The binder covered a surface of a NifU N-terminal domain-containing protein from unclassified Candidatus Hydrogenedentes, where the exposed edge of a β-strand ran beside a helix and a cysteine-bearing loop. NifU proteins act as scaffolds for iron–sulfur cluster assembly. All structures and outcomes described here were computed, and none was confirmed by experiment.

Target sequence: MNYGSGVEKWVSKAHARKELDRVDGCFEGVNPVCGDSLRFEVKITEGRITGLRWKGYGCPPTLAAAEIITTLAEEKKITELSDITFERIFSELPNLPETSRHAVELALEVFQKAIGNILEGRHCAVTKNLGKLQ

Starting sequence of the 79-residue minibinder: REMLFAIVKGTATIELWREGDSFILYFEDDEDGRVDIESYESSDPDYIIRKLRRILRKLGDLTEEERRRVAARARRAMQ

Backbone model:
């Protein structure tokens, strides 16, 4: 399946990110059926995301979406993330097939749970079930 | 060519591509200018998975169970 040139560009852009010196919240999603894995790590300073990192493996659209989220969310206030929507992420991936919609939703879900952990006073969590892939 | 599967972990990236009847496995780890690159091309998925598993062992911070899961996922992407 050709995912379009946007996906390949975004995955390739993710290279060589330095590890965060502090992680204030994180979430790792692992789909035990298909084996895809994605983890977000978040550093917060004075209510702003001052560091956002991810690592993972799986289908390229999920990883591309994770990098798009990172670009959009870094330096934003943790209470002002409402503009980071599926549609906004999808707009960065021209020609992505509709059958790949679930991959983008997965990346957004993992990110939102990492943020939720911070808001609820939890540091990190792992779930073995990120929902069903289409 | 089309990208089938990728791994991003720290400074390392692994990409799996399909090009015609062949698969290409590309590995790059660029840690502060120390660059480690490997590339393999074959029409045999078993050859590609063997190379992937060796690269995963070289990275060093995955358990054998984790390496098996990653390799299985990559194999499914090649089908």
């Amino acid at each position: 399946m050709n995912y379009g040139s946007g996906v390949e560009k975004w995955v390739s852009k993710a290279h060589a990110r330095k590890e965060l010196d502090r992680v204030d919240g994180c979430f790792e999603g692992v789909n035990p059926v298909c084996g895809d894995s994605l983890r977000f790590e978040v550093k917060i300073t004075e209510g702003r995301i001052t560091g956002l990192r991810w690592k993972g493996y799986g289908c390229p659209p999920t990883l591309a979406a994770a990098e798009i989220i990172t670009t959009l969310a870094e330096e934003k206030k943790i209470t002002e993330l409402s503009d980071i929507t599926f549609e906004r992420i999808f707009s960065e991936l021209p020609n992505l097939p509709e059958t790949s919609r679930h991959a983008v939703e997965l990346a957004l879900e993992v990110f939102q749970k990492a943020i939720g952990n911070i808001l609820e006073g939890r540091h990190c969590a792992v779930t073995k079930n990120l929902g069903k892939l289409q | 060519r089309e990208m089938l599967f990728a791994i991003v972990k720290g400074t390392a990236t692994i990409e799996l591509w399909r090009e015609g009847d062949s698969f290409i496995l590309y590995f790059e780890d660029d840690e502060d200018g120390r660059v480690d690159i490997e590339s393999y091309e074959s029409s045999d998925p078993d050859y590609i998975i063997r190379k992937l598993r060796r690269i995963l062992r070289k990275l060093g911070d995955l358990t054998e169970e984790e390496r098996r899961r990653v390799a299985a996922r990559a194999r499914r992407a090649m089908q």

In the starting model, the binder's first strand paired with the target's strand edge, with backbone hydrogen bonds from binder Ala6 and Val8 to target Gly58 and Gly56, respectively. The binder's second strand faced the target's helix around His15, and its second helix lay over target Tyr57 and the loop around Cys34. Each variant was made from the incumbent, the best design up to that point, and compared with it. All replacements were in the binder.

## Variant 1: positions 28 and 73

Predicted affinity for the target was reduced after p.Glu28Ala and p.Arg73Leu, and the starting design remained the incumbent. Binder Glu28, in the third strand, had only grazed target His15. Arg73, in the second helix, had rested against target Gly35 and formed a salt bridge with Asp36 while also touching Gly58. Leucine cannot pair with a carboxylate, which may have mattered, but the variant could not be placed reliably on the target, and neither replacement was tested alone.

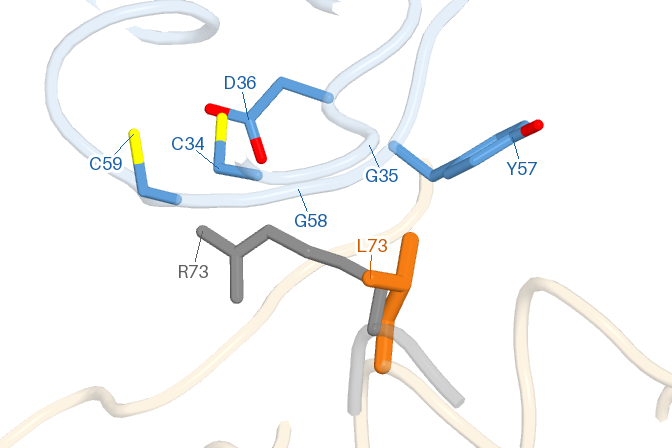
The p.Arg73Leu site near target Gly35, Asp36 and Gly58, with the old side chain in gray, the new one in orange and target residues in blue. Throughout, dashed lines are the polar contacts of just the one model drawn; the text counts only contacts that most of the models share.

## Variant 2: positions 69 and 73

With p.Arg69Met and p.Arg73Tyr, binding was expected to be poorer, and neither was kept. Binder Arg69, also in the second helix, had made only marginal contact with target Tyr57. The pair removed positive charge from this helix, including the partner of target Asp36. That loss was a plausible cause, although the modelled complex was again too uncertain for new contacts to be read.

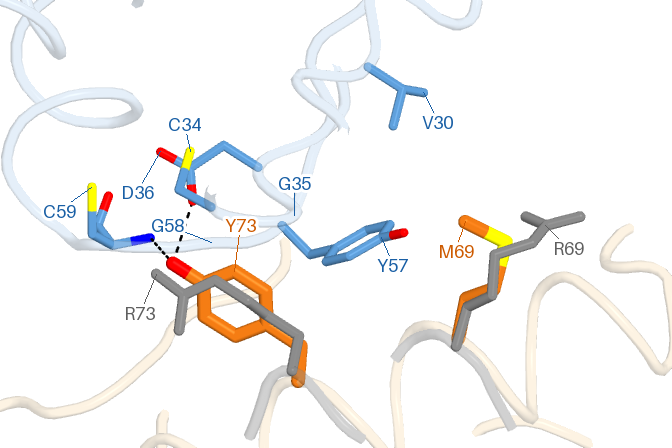
The p.Arg69Met and p.Arg73Tyr sites with target Cys34, Asp36 and Tyr57.

## Variant 3: positions 13 and 17

The variant carrying p.Thr13Ile and p.Trp17Phe was predicted to bind far better and became the incumbent. Both positions lay in the binder's second strand. Thr13 had touched and hydrogen-bonded to target His15; isoleucine gave up the bond but lay against both His15 and Val11. Phe17 met target Glu8, as tryptophan had. Elsewhere, binder Arg1 gained a salt bridge with Glu8, and binder Arg73 lost contact with target Gly35.

Isoleucine shares threonine's β-branching, which suits a strand, and offers more nonpolar surface. Better coverage of the target's helix was a reasonable explanation, though this variant alone could not apportion the gain.

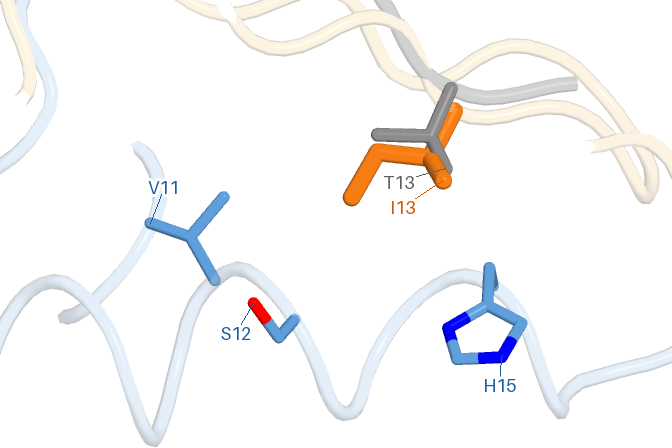
The p.Thr13Ile site with target Val11, Ser12 and His15.

## Variant 4: position 70

The p.Val70Tyr variant's modelled engagement with the target faded sharply, so valine stayed. Both side chains reached from the binder's second helix to target Tyr57, and the contacts therefore did not explain the loss. One inference was that a space suited to a compact aliphatic group could not comfortably accept a large aromatic ring.

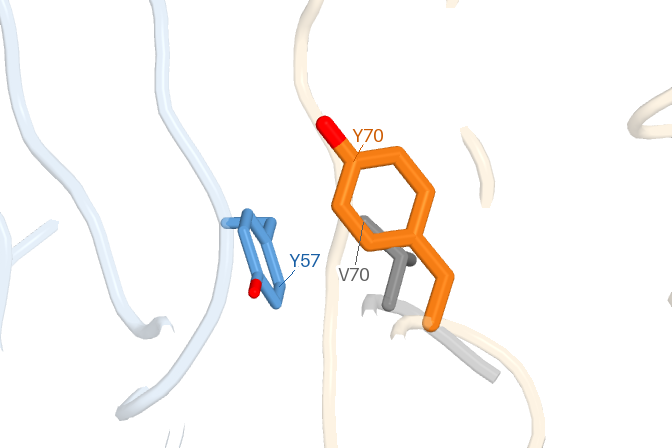
The p.Val70Tyr site beside target Tyr57.

## Variant 5: positions 5 and 70

Computed affinity fell steeply after p.Phe5Val and p.Val70Ile, and the incumbent stood. In the binder's first strand, Phe5 had covered target Tyr57 and Gly58, whereas valine merely brushed Gly58 and Pro60. Ile70 preserved the contact with Tyr57. Because glycine leaves the backbone exposed, a flat ring can lie closely over it. Losing that cover seemed the likelier cause, although the replacements were not separated.

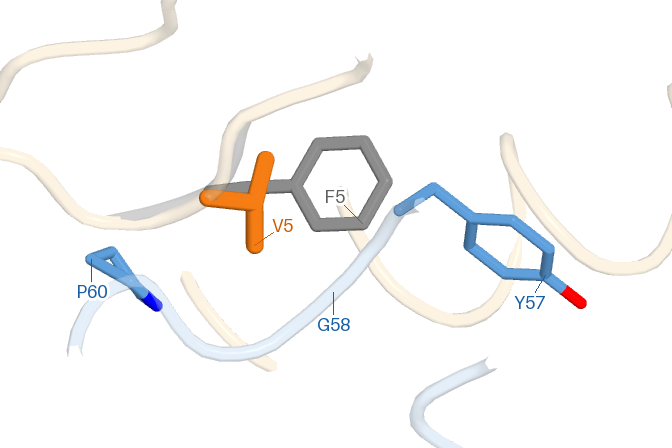
The p.Phe5Val site with target Tyr57, Gly58 and Pro60.

## Variant 6: positions 9 and 70

When p.Lys9Tyr and p.Val70Ile were made together, binding was predicted to be better, and both passed into the new incumbent. Binder Lys9, in the first strand, had placed a positive charge close to target Lys55. Tyrosine removed that likely repulsion and rested against the lysine, whose methylene chain makes a suitable partner for a ring. Ile70 still met target Tyr57. Binder Arg73 also regained contact with target Gly35 and formed a hydrogen bond to the backbone of Cys34. Charge relief and a fuller fit around Tyr57 could each have contributed.

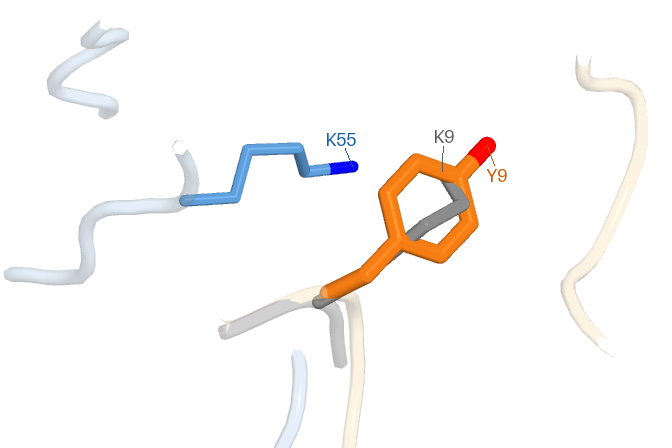
The p.Lys9Tyr site beside target Lys55.

## Variant 7: positions 5 and 28

The variant with p.Phe5Trp and p.Glu28Met bound far worse in the prediction and was set aside. Trp5 still touched target Gly58 but no longer Tyr57. Binder Glu28, which in the incumbent hydrogen-bonded to target His15, gave way to a methionine that could only lean against it. Binder Arg73 also lost its Gly35 contact and Cys34 hydrogen bond on the target's loop. The larger ring may have unsettled this region, but the lost bond to His15 could also have counted.

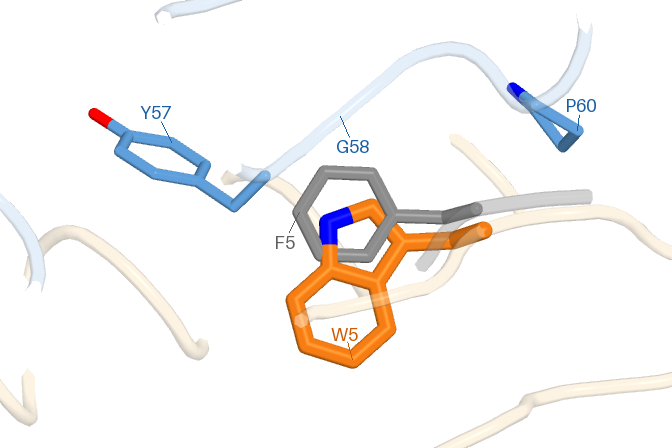
The p.Phe5Trp site with target Tyr57, Gly58 and Pro60.

## Variant 8: position 17

After p.Phe17Trp, engagement with the target was predicted to remain steady, and phenylalanine was retained. Either ring lay against target Glu8, and the salt bridge from binder Arg1 to Glu8 disappeared without evident cost. Since this reversed one replacement from variant 3, it suggested that Ile13 had supplied most of that earlier gain, although the background had since changed.

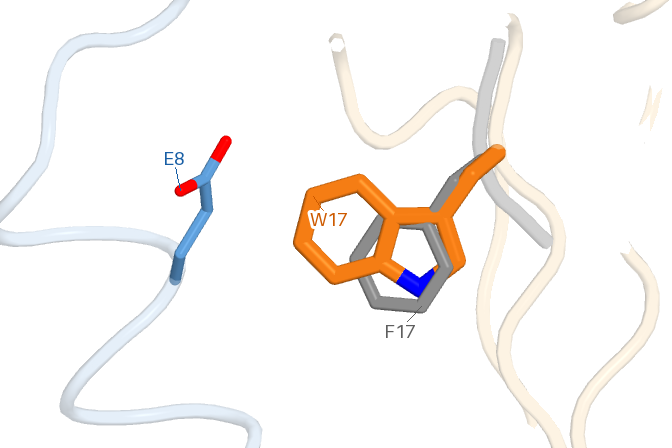
The p.Phe17Trp site beside target Glu8.

## Variant 9: positions 70 and 73

Predicted affinity was greatly reduced after p.Ile70Glu and p.Arg73Glu, which were both discarded. Binder Ile70 had given target Tyr57 a nonpolar neighbor, while Arg73 had spanned target Cys34, Gly35, Tyr57 and Gly58 and paired with Asp36. No dependable arrangement emerged for the variant. On chemical grounds, one glutamate would have faced the like charge of Asp36, and the other would have been costly to bury beside Tyr57.

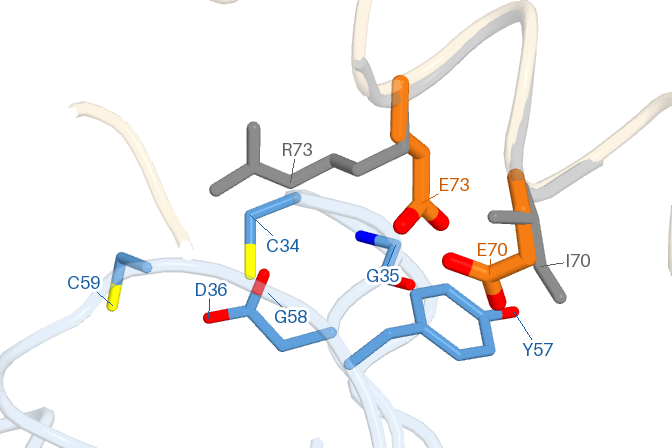
The p.Ile70Glu and p.Arg73Glu variant laid onto the earlier design's pose, with target Cys34, Asp36 and Tyr57.

## Variant 10: position 76

With p.Arg76Met, binding was expected to be comparable, and the incumbent kept its arginine. This residue, in the binder's second helix, had hydrogen-bonded to the backbone of target Cys34. Methionine made a nonpolar contact with the same cysteine instead. Either the two interactions were of similar value or the position contributed little.

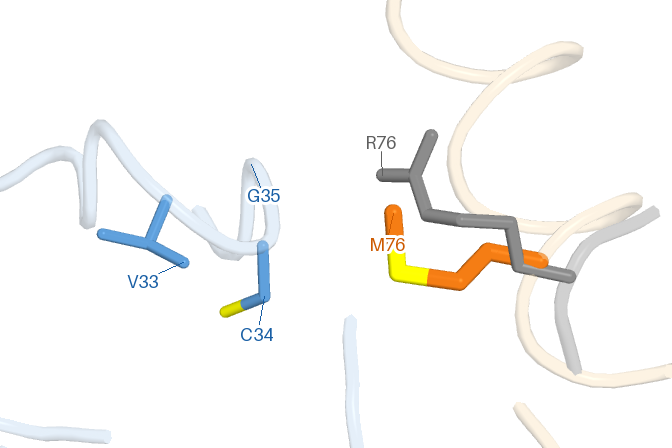
The p.Arg76Met site with target Val33, Cys34 and Gly35.

## Variant 11: positions 13 and 70

The variant combining p.Ile13Val and p.Ile70Val was computed to bind far worse and was not carried forward. Each side chain lost just one carbon. In the incumbent's model, binder Ile13 reached target Val11, Ser12 and His15, but valine reached only His15. Val70 continued to touch target Tyr57. The shrunken contact at position 13 suggested that reach mattered as well as nonpolar character, though a looser fit at position 70 could not be excluded.

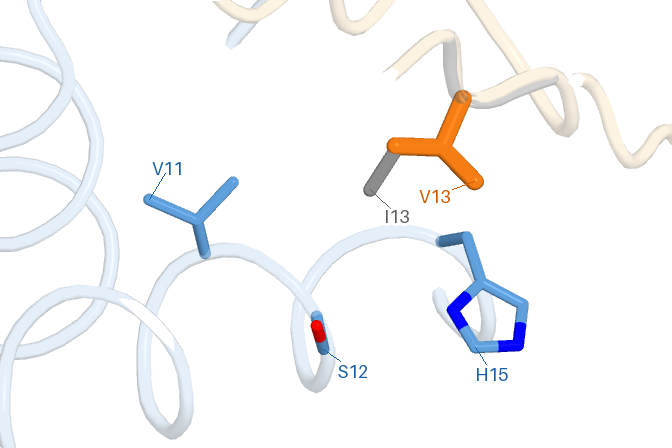
The p.Ile13Val site with target Val11, Ser12 and His15.

## Variant 12: positions 5 and 73

Modelled engagement faded greatly with p.Phe5His and p.Arg73Tyr, leaving the incumbent in place. Binder His5 kept the contacts with target Tyr57 and Gly58 and added a hydrogen bond to the Gly58 backbone. Tyr73 lay against target Cys34, Gly58 and Cys59 and bonded to the Cys59 backbone, but arginine's salt bridge with Asp36, bond to Cys34 and contacts with Gly35 and Tyr57 were gone. The new hydrogen bonds apparently did not repay the lost charge pair, the burial of a more polar ring at position 5, or both.

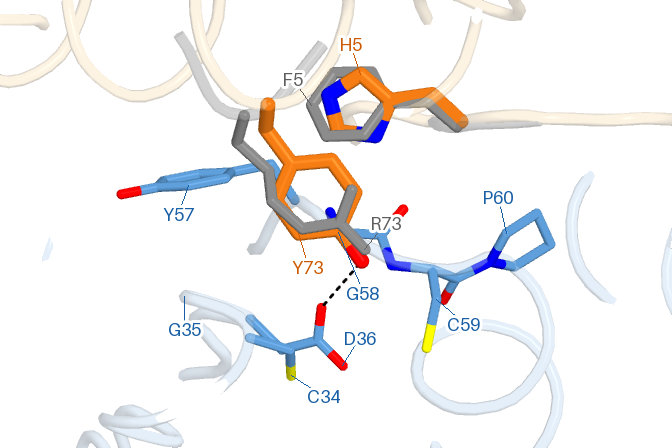
The p.Phe5His and p.Arg73Tyr sites with target Asp36, Tyr57, Gly58 and Cys59.

## Variant 13: position 7

Computed affinity was essentially unchanged after p.Ile7Leu, so isoleucine stayed. Both isomers extended from the binder's first strand to target Tyr57. Moving the branch point, with size and nonpolar character held constant, seemed to matter little.

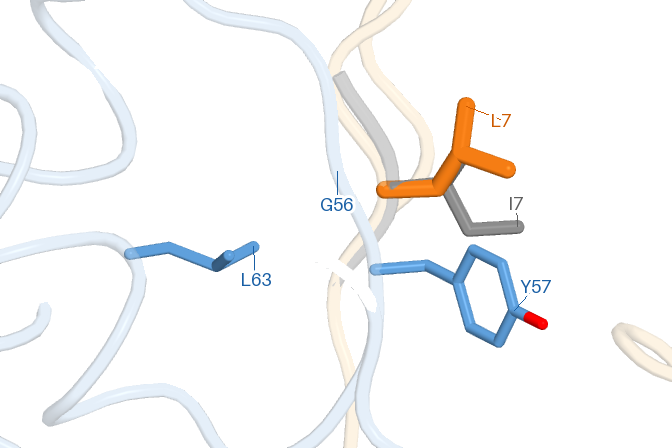
The p.Ile7Leu site with target Gly56, Tyr57 and Leu63.

## Variant 14: position 7

With p.Ile7Met, binding was predicted to be better, and this variant became the incumbent. Methionine touched target Tyr57 just as isoleucine and leucine had, so no new partner accounted for the gain. Its flexible, unbranched chain may have followed the ring more closely, and its polarizable sulfur is well suited to aromatic neighbors.

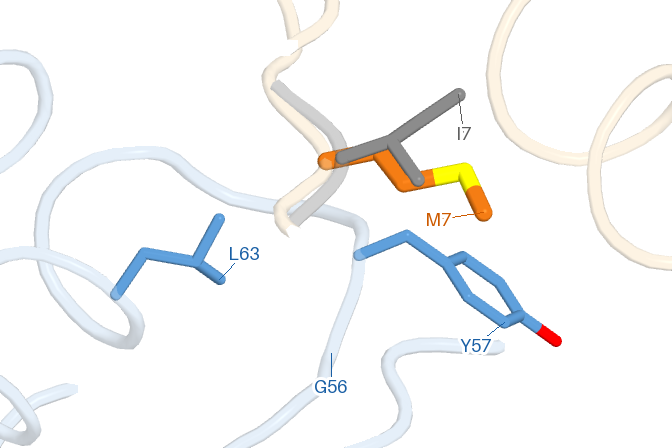
The p.Ile7Met site with target Gly56, Tyr57 and Leu63.

## Variant 15: positions 2 and 5

The variant with p.Glu2Arg and p.Phe5Leu was predicted to bind worse and was dropped. Near the start of the binder's first strand, Glu2 had hydrogen-bonded to the backbone of target Met1; arginine kept the contact but lost the bond. Leu5 touched target Gly58 without reaching Tyr57, a loss also seen with valine and tryptophan. Either change could have been responsible.

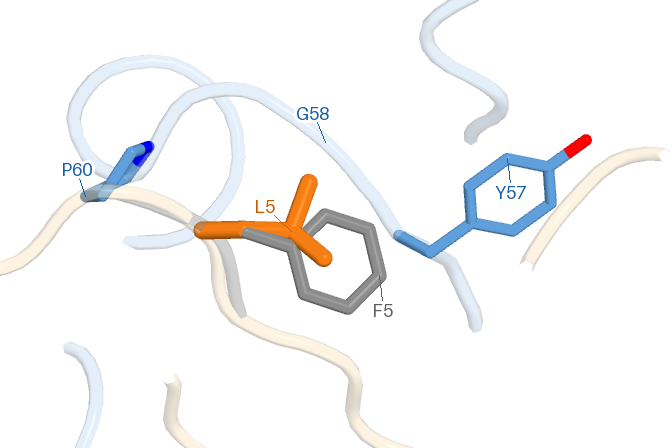
The p.Phe5Leu site with target Tyr57, Gly58 and Pro60.

## Variant 16: position 15

The p.Glu15Gln variant's predicted engagement held steady, and glutamate was retained. From the binder's second strand, both side chains hydrogen-bonded to target Ser12. A serine hydroxyl can pair with an amide or a carboxylate, so the charge appeared dispensable.

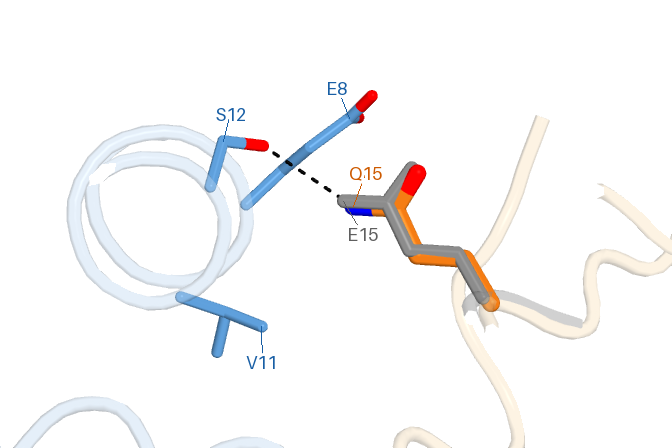
The p.Glu15Gln site with target Glu8, Val11 and Ser12.

## The resulting design

The best design overall was variant 14, which carried p.Ile7Met, p.Lys9Tyr, p.Thr13Ile, p.Trp17Phe and p.Val70Ile. It was predicted to bind far better than the starting design, and its interface was modelled with confidence.

Final sequence: REMLFAMVYGTAIIELFREGDSFILYFEDDEDGRVDIESYESSDPDYIIRKLRRILRKLGDLTEEERRRIAARARRAMQ

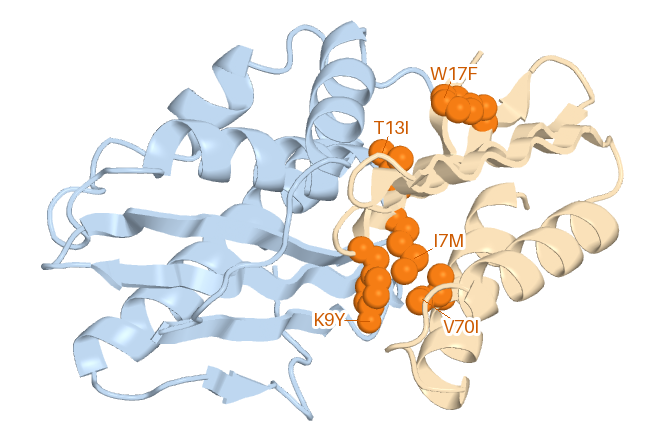
The whole final complex, with the target in pale blue, the binder in pale orange and side chains that differ from the start as orange spheres.

## What the predictions favored

The favored binder paired its backbone with target Gly56 and Gly58 and surrounded target Tyr57 with well-fitted nonpolar groups. These were phenylalanine at binder position 5, methionine at 7 and a compact aliphatic residue, isoleucine in the best design, at 70. On either side, the predictions favored isoleucine at 13 against target Val11 and His15, a neutral ring at 9 beside target Lys55, and arginine at 73 to pair with target Asp36. Binder positions 15, 17 and 76 tolerated the alternatives tried.

The predictions argued against a bulky ring at binder position 70, acidic residues at 70 and 73, and shortening the isoleucines at 13 and 70 together. Every variant that gave up binder Phe5 or Arg73 also lost predicted affinity. Each of those carried a second replacement, so the case for keeping these two residues rested on a consistent pattern rather than on an isolated test.